Designing a nanobody against a MIP18 family-like protein

Target, a MIP18 family-like domain-containing protein from Bacteroidota: MIISLTEPYSNEKLKAQQALYNVIDPELFVNVVDLGLIYEIAFGDDDSISVTMTLSTPHCPMGEAITNGVKNALEMTFPGKKADINLTFDPPWSFEMLTEEGRAQLGV

Starting nanobody: EVQLVESGGGLVQTGDSLRLSCAASGSNFSINSYAWFRQAPGKQRELVARVSSEGSTLYADFAKVRFTISRDTAKQTVYLQMSSLRPEDTAVYYCAVGLAVSVYWGQGTQVTVSS

Structure prediction before any mutation:
């Protein structure tokens, strides 16, 4: 996910992304940012955070743990805001979504 | 307390085989995913192989032909069978377990492959 410094809420989006580096996918052993699982983070004027994200497979047995981990990380980072997770598989995740660091960690 | 204890490392020669073991305790083995990572001096830690709770595997490209990850629930142990070893496989090999949204690491076992 790329964040423009001129877009609305850019400072909040950068802070959110930094927090999500601590959320690890326990199936692939890489954080959700470097896996490319986070498609969008949107901040609303009503103290809301909306996260559009995916999982490595639609039937990931750890999917609830991962989405709860994202929600919890953001709500701890932004006290008073409520994070909602919009889980999508369109587009489906693939190894092409890895960051350079994610590829290095997976050796692909 | 989650514990991972690696064993089976040592000094071997090019072309040798070696089996690493990782004894796991302190969590529910049958629902966890396990991995082997390695770290050579001056390099980043990199995945060697991962096995899911359901037995599906993922291998780094360098490992796909020569290495096999497996798990034994009765023994609560994860294995890495390495064959046709080369000097570039020299590294500390770490066992890892994914719990919730975190990773726990063993202390590592040294593998050294001489030419």
């Amino acid at each position: 996910m790329i964040i423009s410094l001129t877009e609305p809420y850019s400072n909040e989006k950068l802070k959110a992304q930094q927090a999500l580096y601590n959320v690890i996918d326990p199936e692939l052993f890489v954080n959700v940012v470097d896996l490319g699982l986070i498609y969008e983070i949107a901040f609303g004027d009503d103290d809301s955070i909306s996260v559009t994200m995916t999982l490595s497979t639609p039937h990931c047995p750890m999917g609830e743990a991962i989405t709860n981990g994202v929600k919890n990380a953001l709500e701890m980072t932004f006290p008073g805001k409520k994070a909602d997770i919009n889980l999508t598989f369109d587009p489906p995740w693939s190894f092409e979504m890895l960051t350079e660091e994610g590829r290095a960690q997976l050796g692909v | 307390e989650v514990q991972l204890v690696e064993s089976g490392g040592g000094l071997v020669q090019t072309g040798d085989s070696l089996r690493l073991s990782c004894a796991a305790s302190g969590s529910n083995f049958s629902i966890n995913s396990y991995a082997w990572f390695r770290q050579a001096p001056g390099k980043q830690r990199e995945l060697v192989a991962r096995v899911s709770s359901e037995g599906s595997t993922l291998y780094a490209d360098f490992a796909k032909v020569r290495f096999t990850i497996s798990r034994d629930t009765a023994k609560q142990t994860v294995y890495l069978q390495m064959s046709s070893l080369r000097p570039e496989d020299t590294a500390v090999y770490y066992c890892a377990v994914g719990l919730a949204v975190s990773v726990y690491w063993g202390q590592g076992t040294q593998v050294t492959v001489s030419s």

The site centres on a target loop running from I24 to V30. Binder S33, A35, F37, R50, A96 and V103 surround target F29, while S33 and R50 hydrogen-bond to target E27. The backbone of binder V101 bonds to target I24, and framework residues reach target Q105, L106 and G107.

Numbering is sequential along each chain and follows no antibody scheme. All structures, and all gains or losses in binding, are computed rather than measured. Each round modifies the best design so far and is compared with it.

Round 1. How would A96S+V97I change the binder's engagement with the target?

Result: Predicted engagement weakens greatly, and the pair is dropped. In CDR3, A96 rests against target F29 and V97 grazes it. The variant has no reliable pose, but a hydroxyl or extra bulk may suit this ring's surroundings poorly.

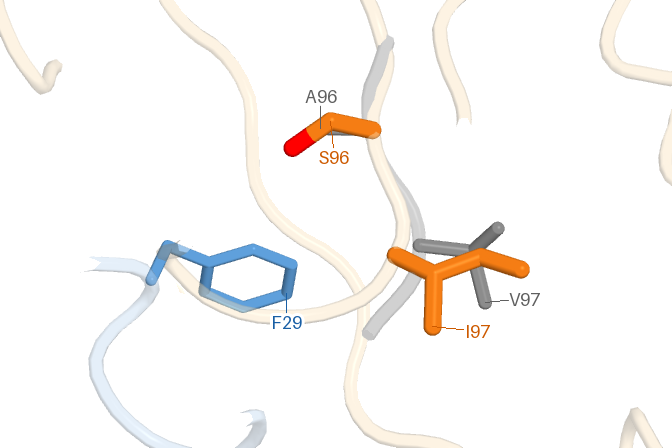
A96S+V97I on the earlier pose near target F29, with old side chains gray, new ones orange and target residues blue. In every panel, a dashed line is a polar contact in that particular model; a bond that most other predictions lack is treated as absent in the text.

Round 2. Would A35F+A96W disrupt binding to the target?

Result: Yes, predicted binding is severely disrupted, and both alanines stay. A35 in CDR1 and A96 both touch target F29, and the variant cannot be placed with confidence. Two large rings probably fill the space F29 needs.

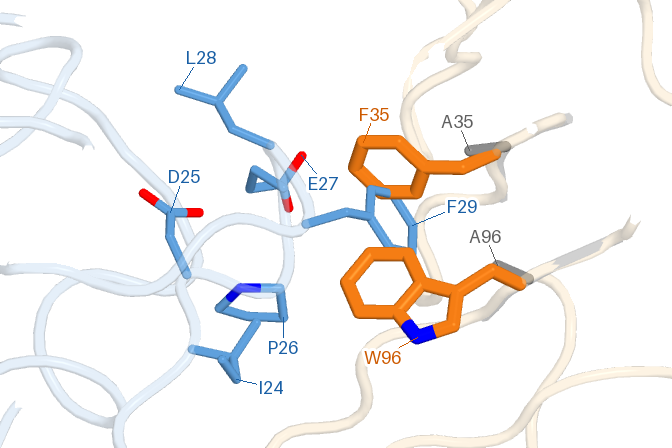
A35F+A96W on the earlier pose, beside target I24 through F29.

Round 3. Does S33Y+V101M improve complementarity at the interface?

Result: No, modelled binding is much worse, so neither is kept. S33 in CDR1 lies against target E27 and F29, and V101 in CDR3 against target V23 and G69. No dependable pose emerges, and either larger side chain could be crowding the interface.

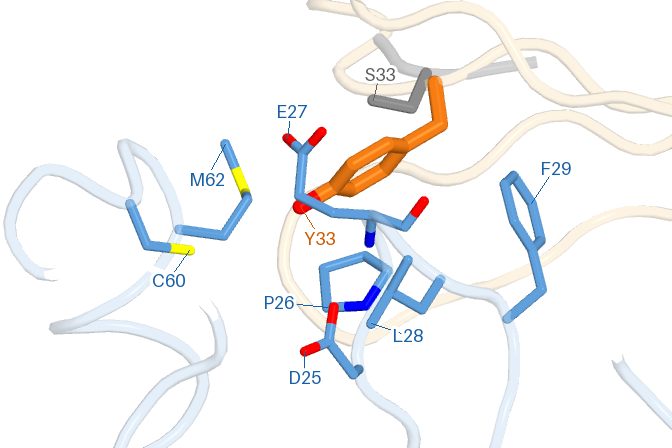
S33Y on the earlier pose, near target E27, F29 and M62.

Round 4. True or false: with A100E+V101T, the binder no longer binds as well as the best design so far.

Result: False; it is predicted to bind better, and both carry forward. Like the alanine, E100 only brushes target I24, P26 and A65. T101 keeps the contact with target V23 and the backbone bond to I24, but leaves G69. These contacts do not explain the gain.

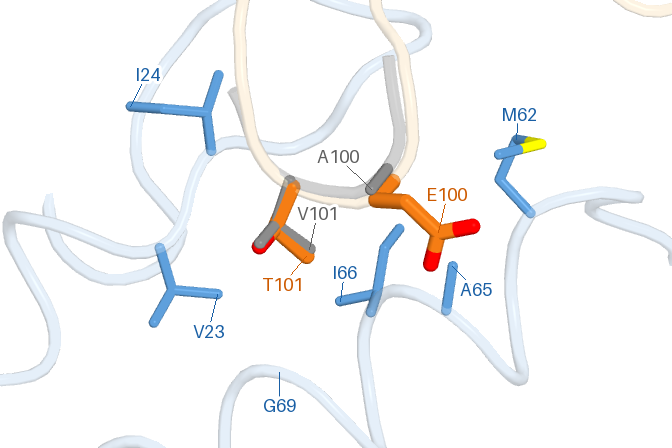
A100E+V101T with target V23, I24, A65 and G69.

Round 5. How would L99M+T101W change engagement?

Result: Computed engagement weakens, and the pair is set aside. CDR3 position 99 still just skims target P26. W101 adds contacts with target N68, G69 and N72, but the backbone bond from binder D61 to target G107 disappears. Touching more surface does not guarantee a better fit.

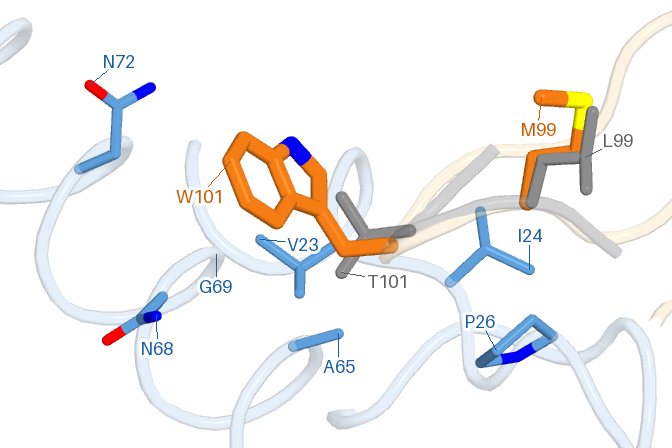
L99M+T101W with target V23, P26, N68, G69 and N72.

Round 6. Would S33P+S102G disrupt binding?

Result: No, predicted binding is enhanced, and both are adopted. P33 keeps target E27 and F29 and adds M62. In CDR3, position 102 trades a faint contact with target I24 for faint ones with P26 and A65.

The pose shifts: binder R50 gains a salt bridge to target E27, and binder L47 moves from target L106 to F29 and Q105. Binder D61 loses its bond to target G107, and T101 leaves target V23. Proline's compact ring or glycine's flexibility may allow this reseating.

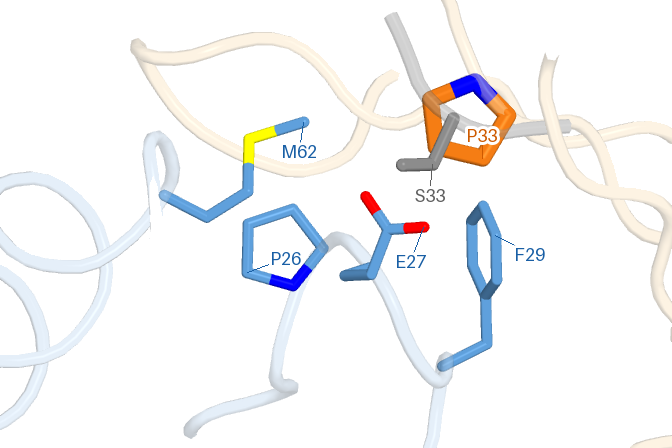
S33P with target P26, E27, F29 and M62.

Round 7. Does L58F improve complementarity?

Result: Yes, modelled binding improves, and F58 stays. In CDR2, leucine hardly reaches target L106, whereas phenylalanine lies across Q105, L106 and G107. Its broad ring probably covers this helix end better.

Binder R50 gains hydrogen bonds to the backbone of target L28 and Q105, and binder E100 meets target P61. Binder P33 gives up target M62, and L47 gives up F29 and Q105.

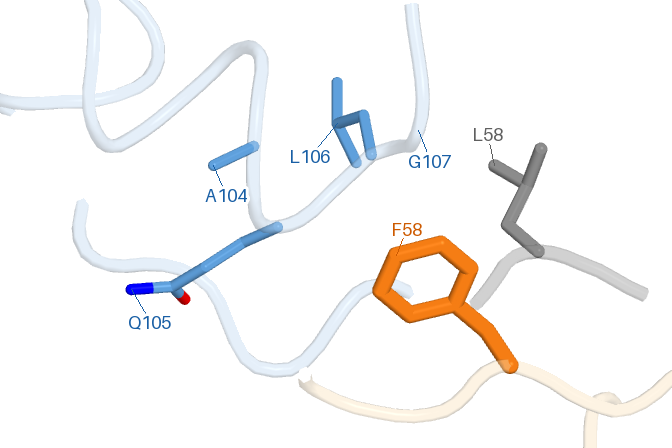
L58F beside target A104 through G107.

Round 8. True or false: with R50W+G98F, the binder no longer binds as well.

Result: True, it is expected to bind far less well, and the pair is discarded. R50 in CDR2 bonds to target L28 and Q105 and leans on F29, while G98 in CDR3 skims target P26, F29 and M62. No reliable pose remains. Tryptophan probably cannot replace arginine's bonds, and F98 may lack room.

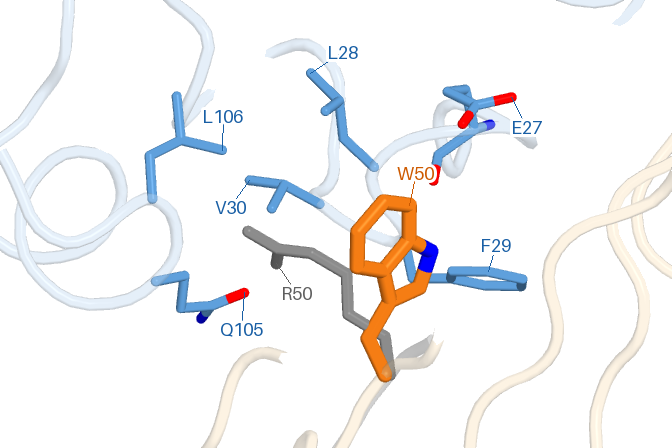
R50W on the earlier pose, near target L28, F29 and Q105.

Round 9. How would L99A+G102Y change engagement?

Result: Predicted engagement weakens sharply, so neither is retained. Both positions still graze target P26, but 99 leaves M62 and 102 leaves A65. Binder S53 gains a hydrogen bond to target E27, while E100 loses target P61 and M62, suggesting that CDR3 sits less well.

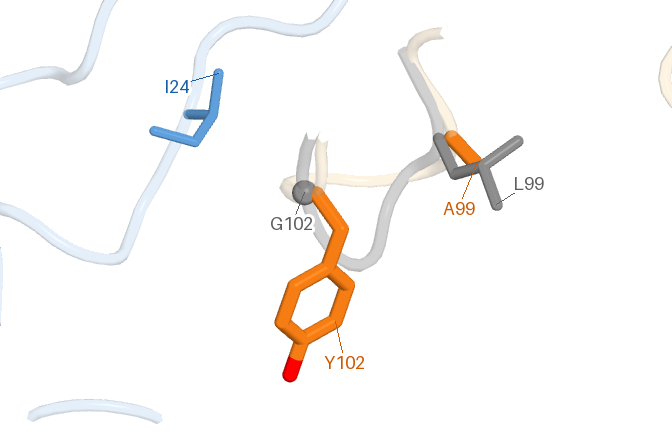
L99A+G102Y near target I24, with the old binder laid onto the new pose.

Round 10. Would L99P+E100Y disrupt binding?

Result: Yes, computed binding suffers, and L99 and E100 remain. P99 brushes target P26 and M62 as leucine does. Y100 keeps target M62 but loses P61. That loss may matter, as may proline's constraint on the loop.

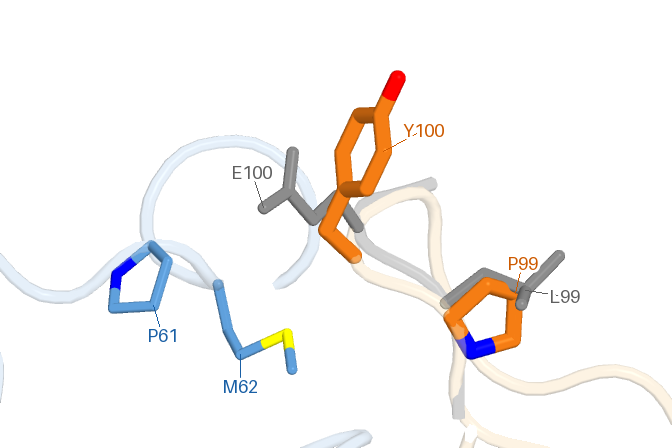
L99P+E100Y with target P61 and M62.

Round 11. Does N28S improve complementarity?

Result: No, predicted binding is essentially unchanged, and N28 stays. Neither side chain at this CDR1 position makes lasting contact with the target.

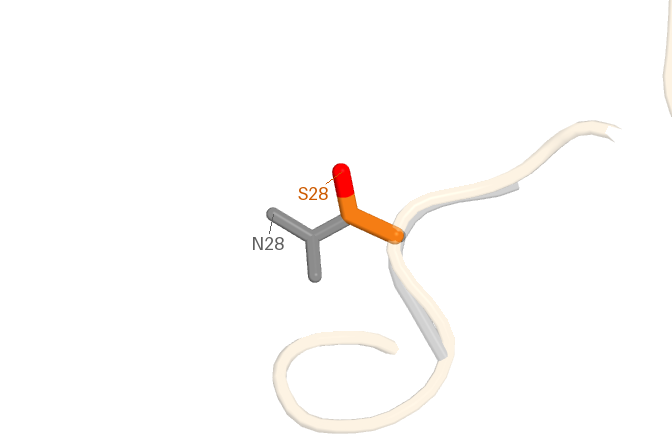
N28S, with no target residue close enough to draw.

Round 12. True or false: with P33F+V103Y, the binder no longer binds as well.

Result: True, modelled binding is far poorer, and the pair is dropped. P33 touches target E27 and F29, and V103 in CDR3 touches target I24, P26 and F29. The variant cannot be docked convincingly, perhaps because aromatic rings overfill these snug positions.

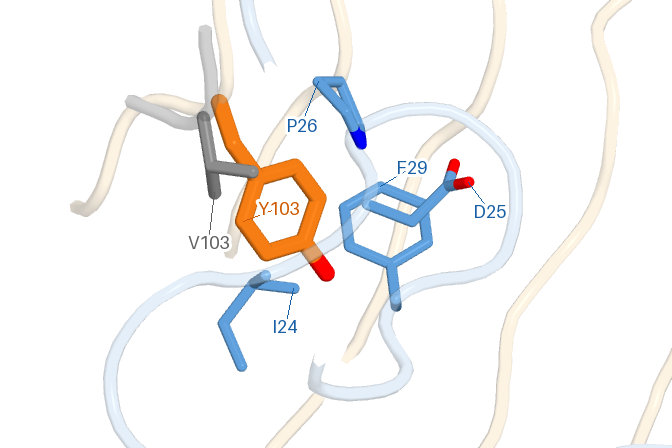
V103Y on the earlier pose, near target I24, P26 and F29.

Round 13. How would F58L+E100T change engagement?

Result: Expected engagement weakens, so F58 and E100 stay. L58 holds target L106 but loses Q105 and G107, and T100 holds target M62 but loses P61. This agrees with round 7, though either substitution could contribute.

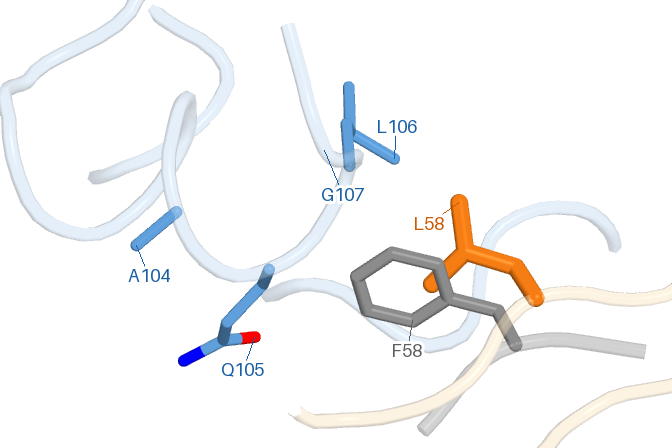
F58L beside target A104 through G107.

Round 14. Would G102V+V103F disrupt binding?

Result: Yes, predicted binding falls steeply, and neither is kept. V102 grazes target N22, I24 and P26, while F103 keeps I24 and F29 but loses P26. The pose shifts, and binder F37, Q44 and L47 gain contacts with target Q105, E101 and A104, respectively. Binder R50 loses both backbone bonds and its contact with target F29, which probably outweighs those gains.

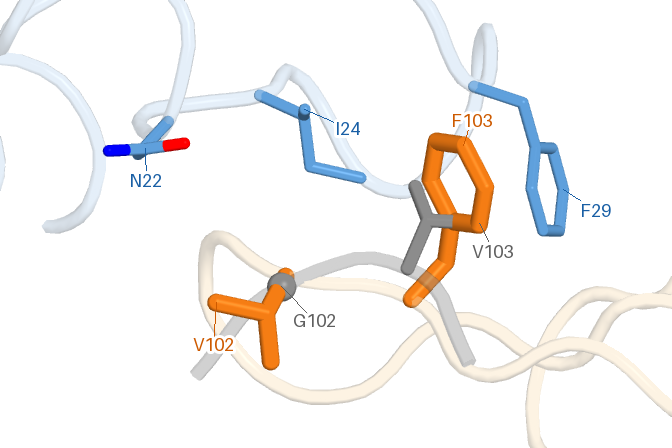
G102V+V103F near target N22, I24 and F29, with the old binder laid onto the new pose.

Round 15. Does Y59Q improve complementarity?

Result: No, computed binding is about the same, and Y59 remains. Although it adjoins F58 in CDR2, this position has no persistent target contact as either residue.

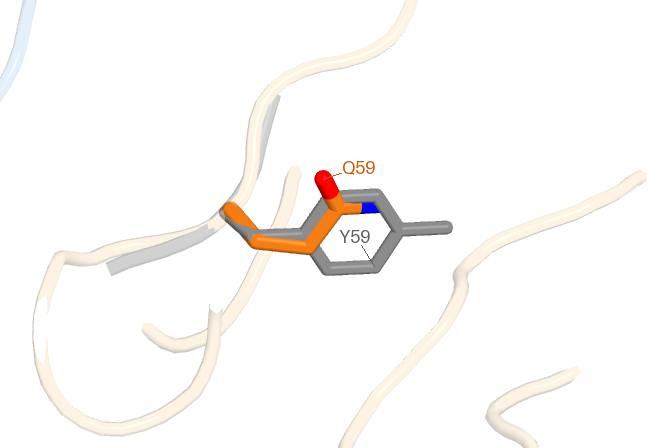
Y59Q, with no target residue within drawing range.

Round 16. True or false: with Y34S+R50D, the binder no longer binds as well.

Result: True, it is predicted to bind much less well, and the pair is rejected. Y34 in CDR1 only brushes target F29, whereas R50 bonds to target L28 and Q105. The variant has no trustworthy pose. Aspartate cannot donate those bonds and may repel target E27, while losing Y34 could unsettle the binder itself.

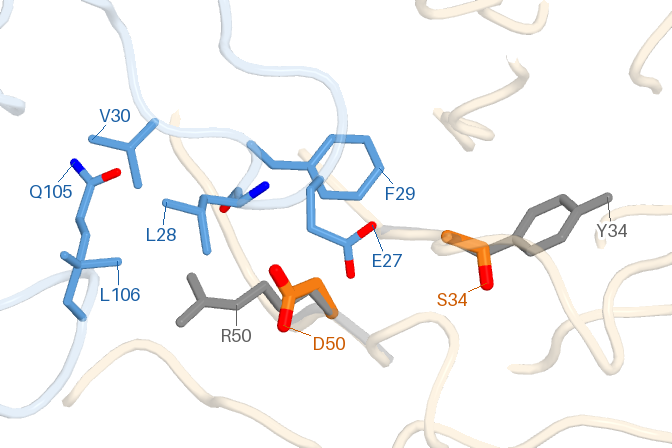
Y34S+R50D on the earlier pose, near target E27, L28, F29 and Q105.

Round 17. How would A96F+G102I change engagement?

Result: Modelled engagement weakens greatly, and both are discarded. A96 touches target F29, and G102 skims target P26 and A65. No reliable pose is found, and added bulk at either position is a plausible cause.

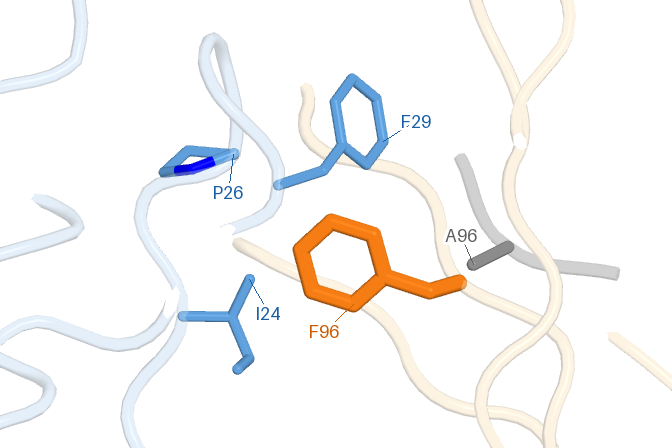
A96F on the earlier pose, near target I24, P26 and F29.

The best design overall comes from round 7 and carries S33P+L58F+A100E+V101T+S102G. It has a confidently modelled interface and is predicted to bind far better than the start.

Final nanobody: EVQLVESGGGLVQTGDSLRLSCAASGSNFSINPYAWFRQAPGKQRELVARVSSEGSTFYADFAKVRFTISRDTAKQTVYLQMSSLRPEDTAVYYCAVGLETGVYWGQGTQVTVSS

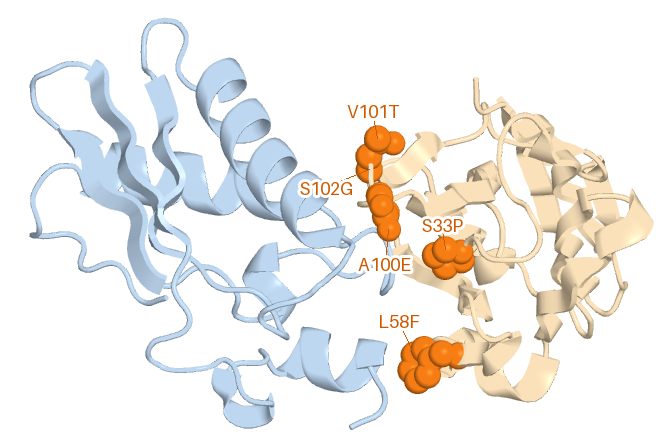
The final complex, with the target pale blue, the binder pale orange and side chains that differ from the start as orange spheres.

The predictions favor a close, mostly nonpolar pocket for target F29, built from binder P33, A35, F37, A96 and V103. They favor arginine at binder position 50, bonding to the backbone of target L28 and Q105, and phenylalanine at 58, covering target Q105 through G107. In CDR3 they favor E100 against target P61 and M62, followed by compact T101 and G102. The substitutions tried at binder positions 28 and 59 make little difference.

They argue against aromatic rings at binder positions 33, 35, 96 and 103, a polar side chain at 96, bulk at 101 or 102, and replacing R50. These warnings all come from paired substitutions, so individual blame is uncertain. Only L58F has a predicted benefit shown on its own.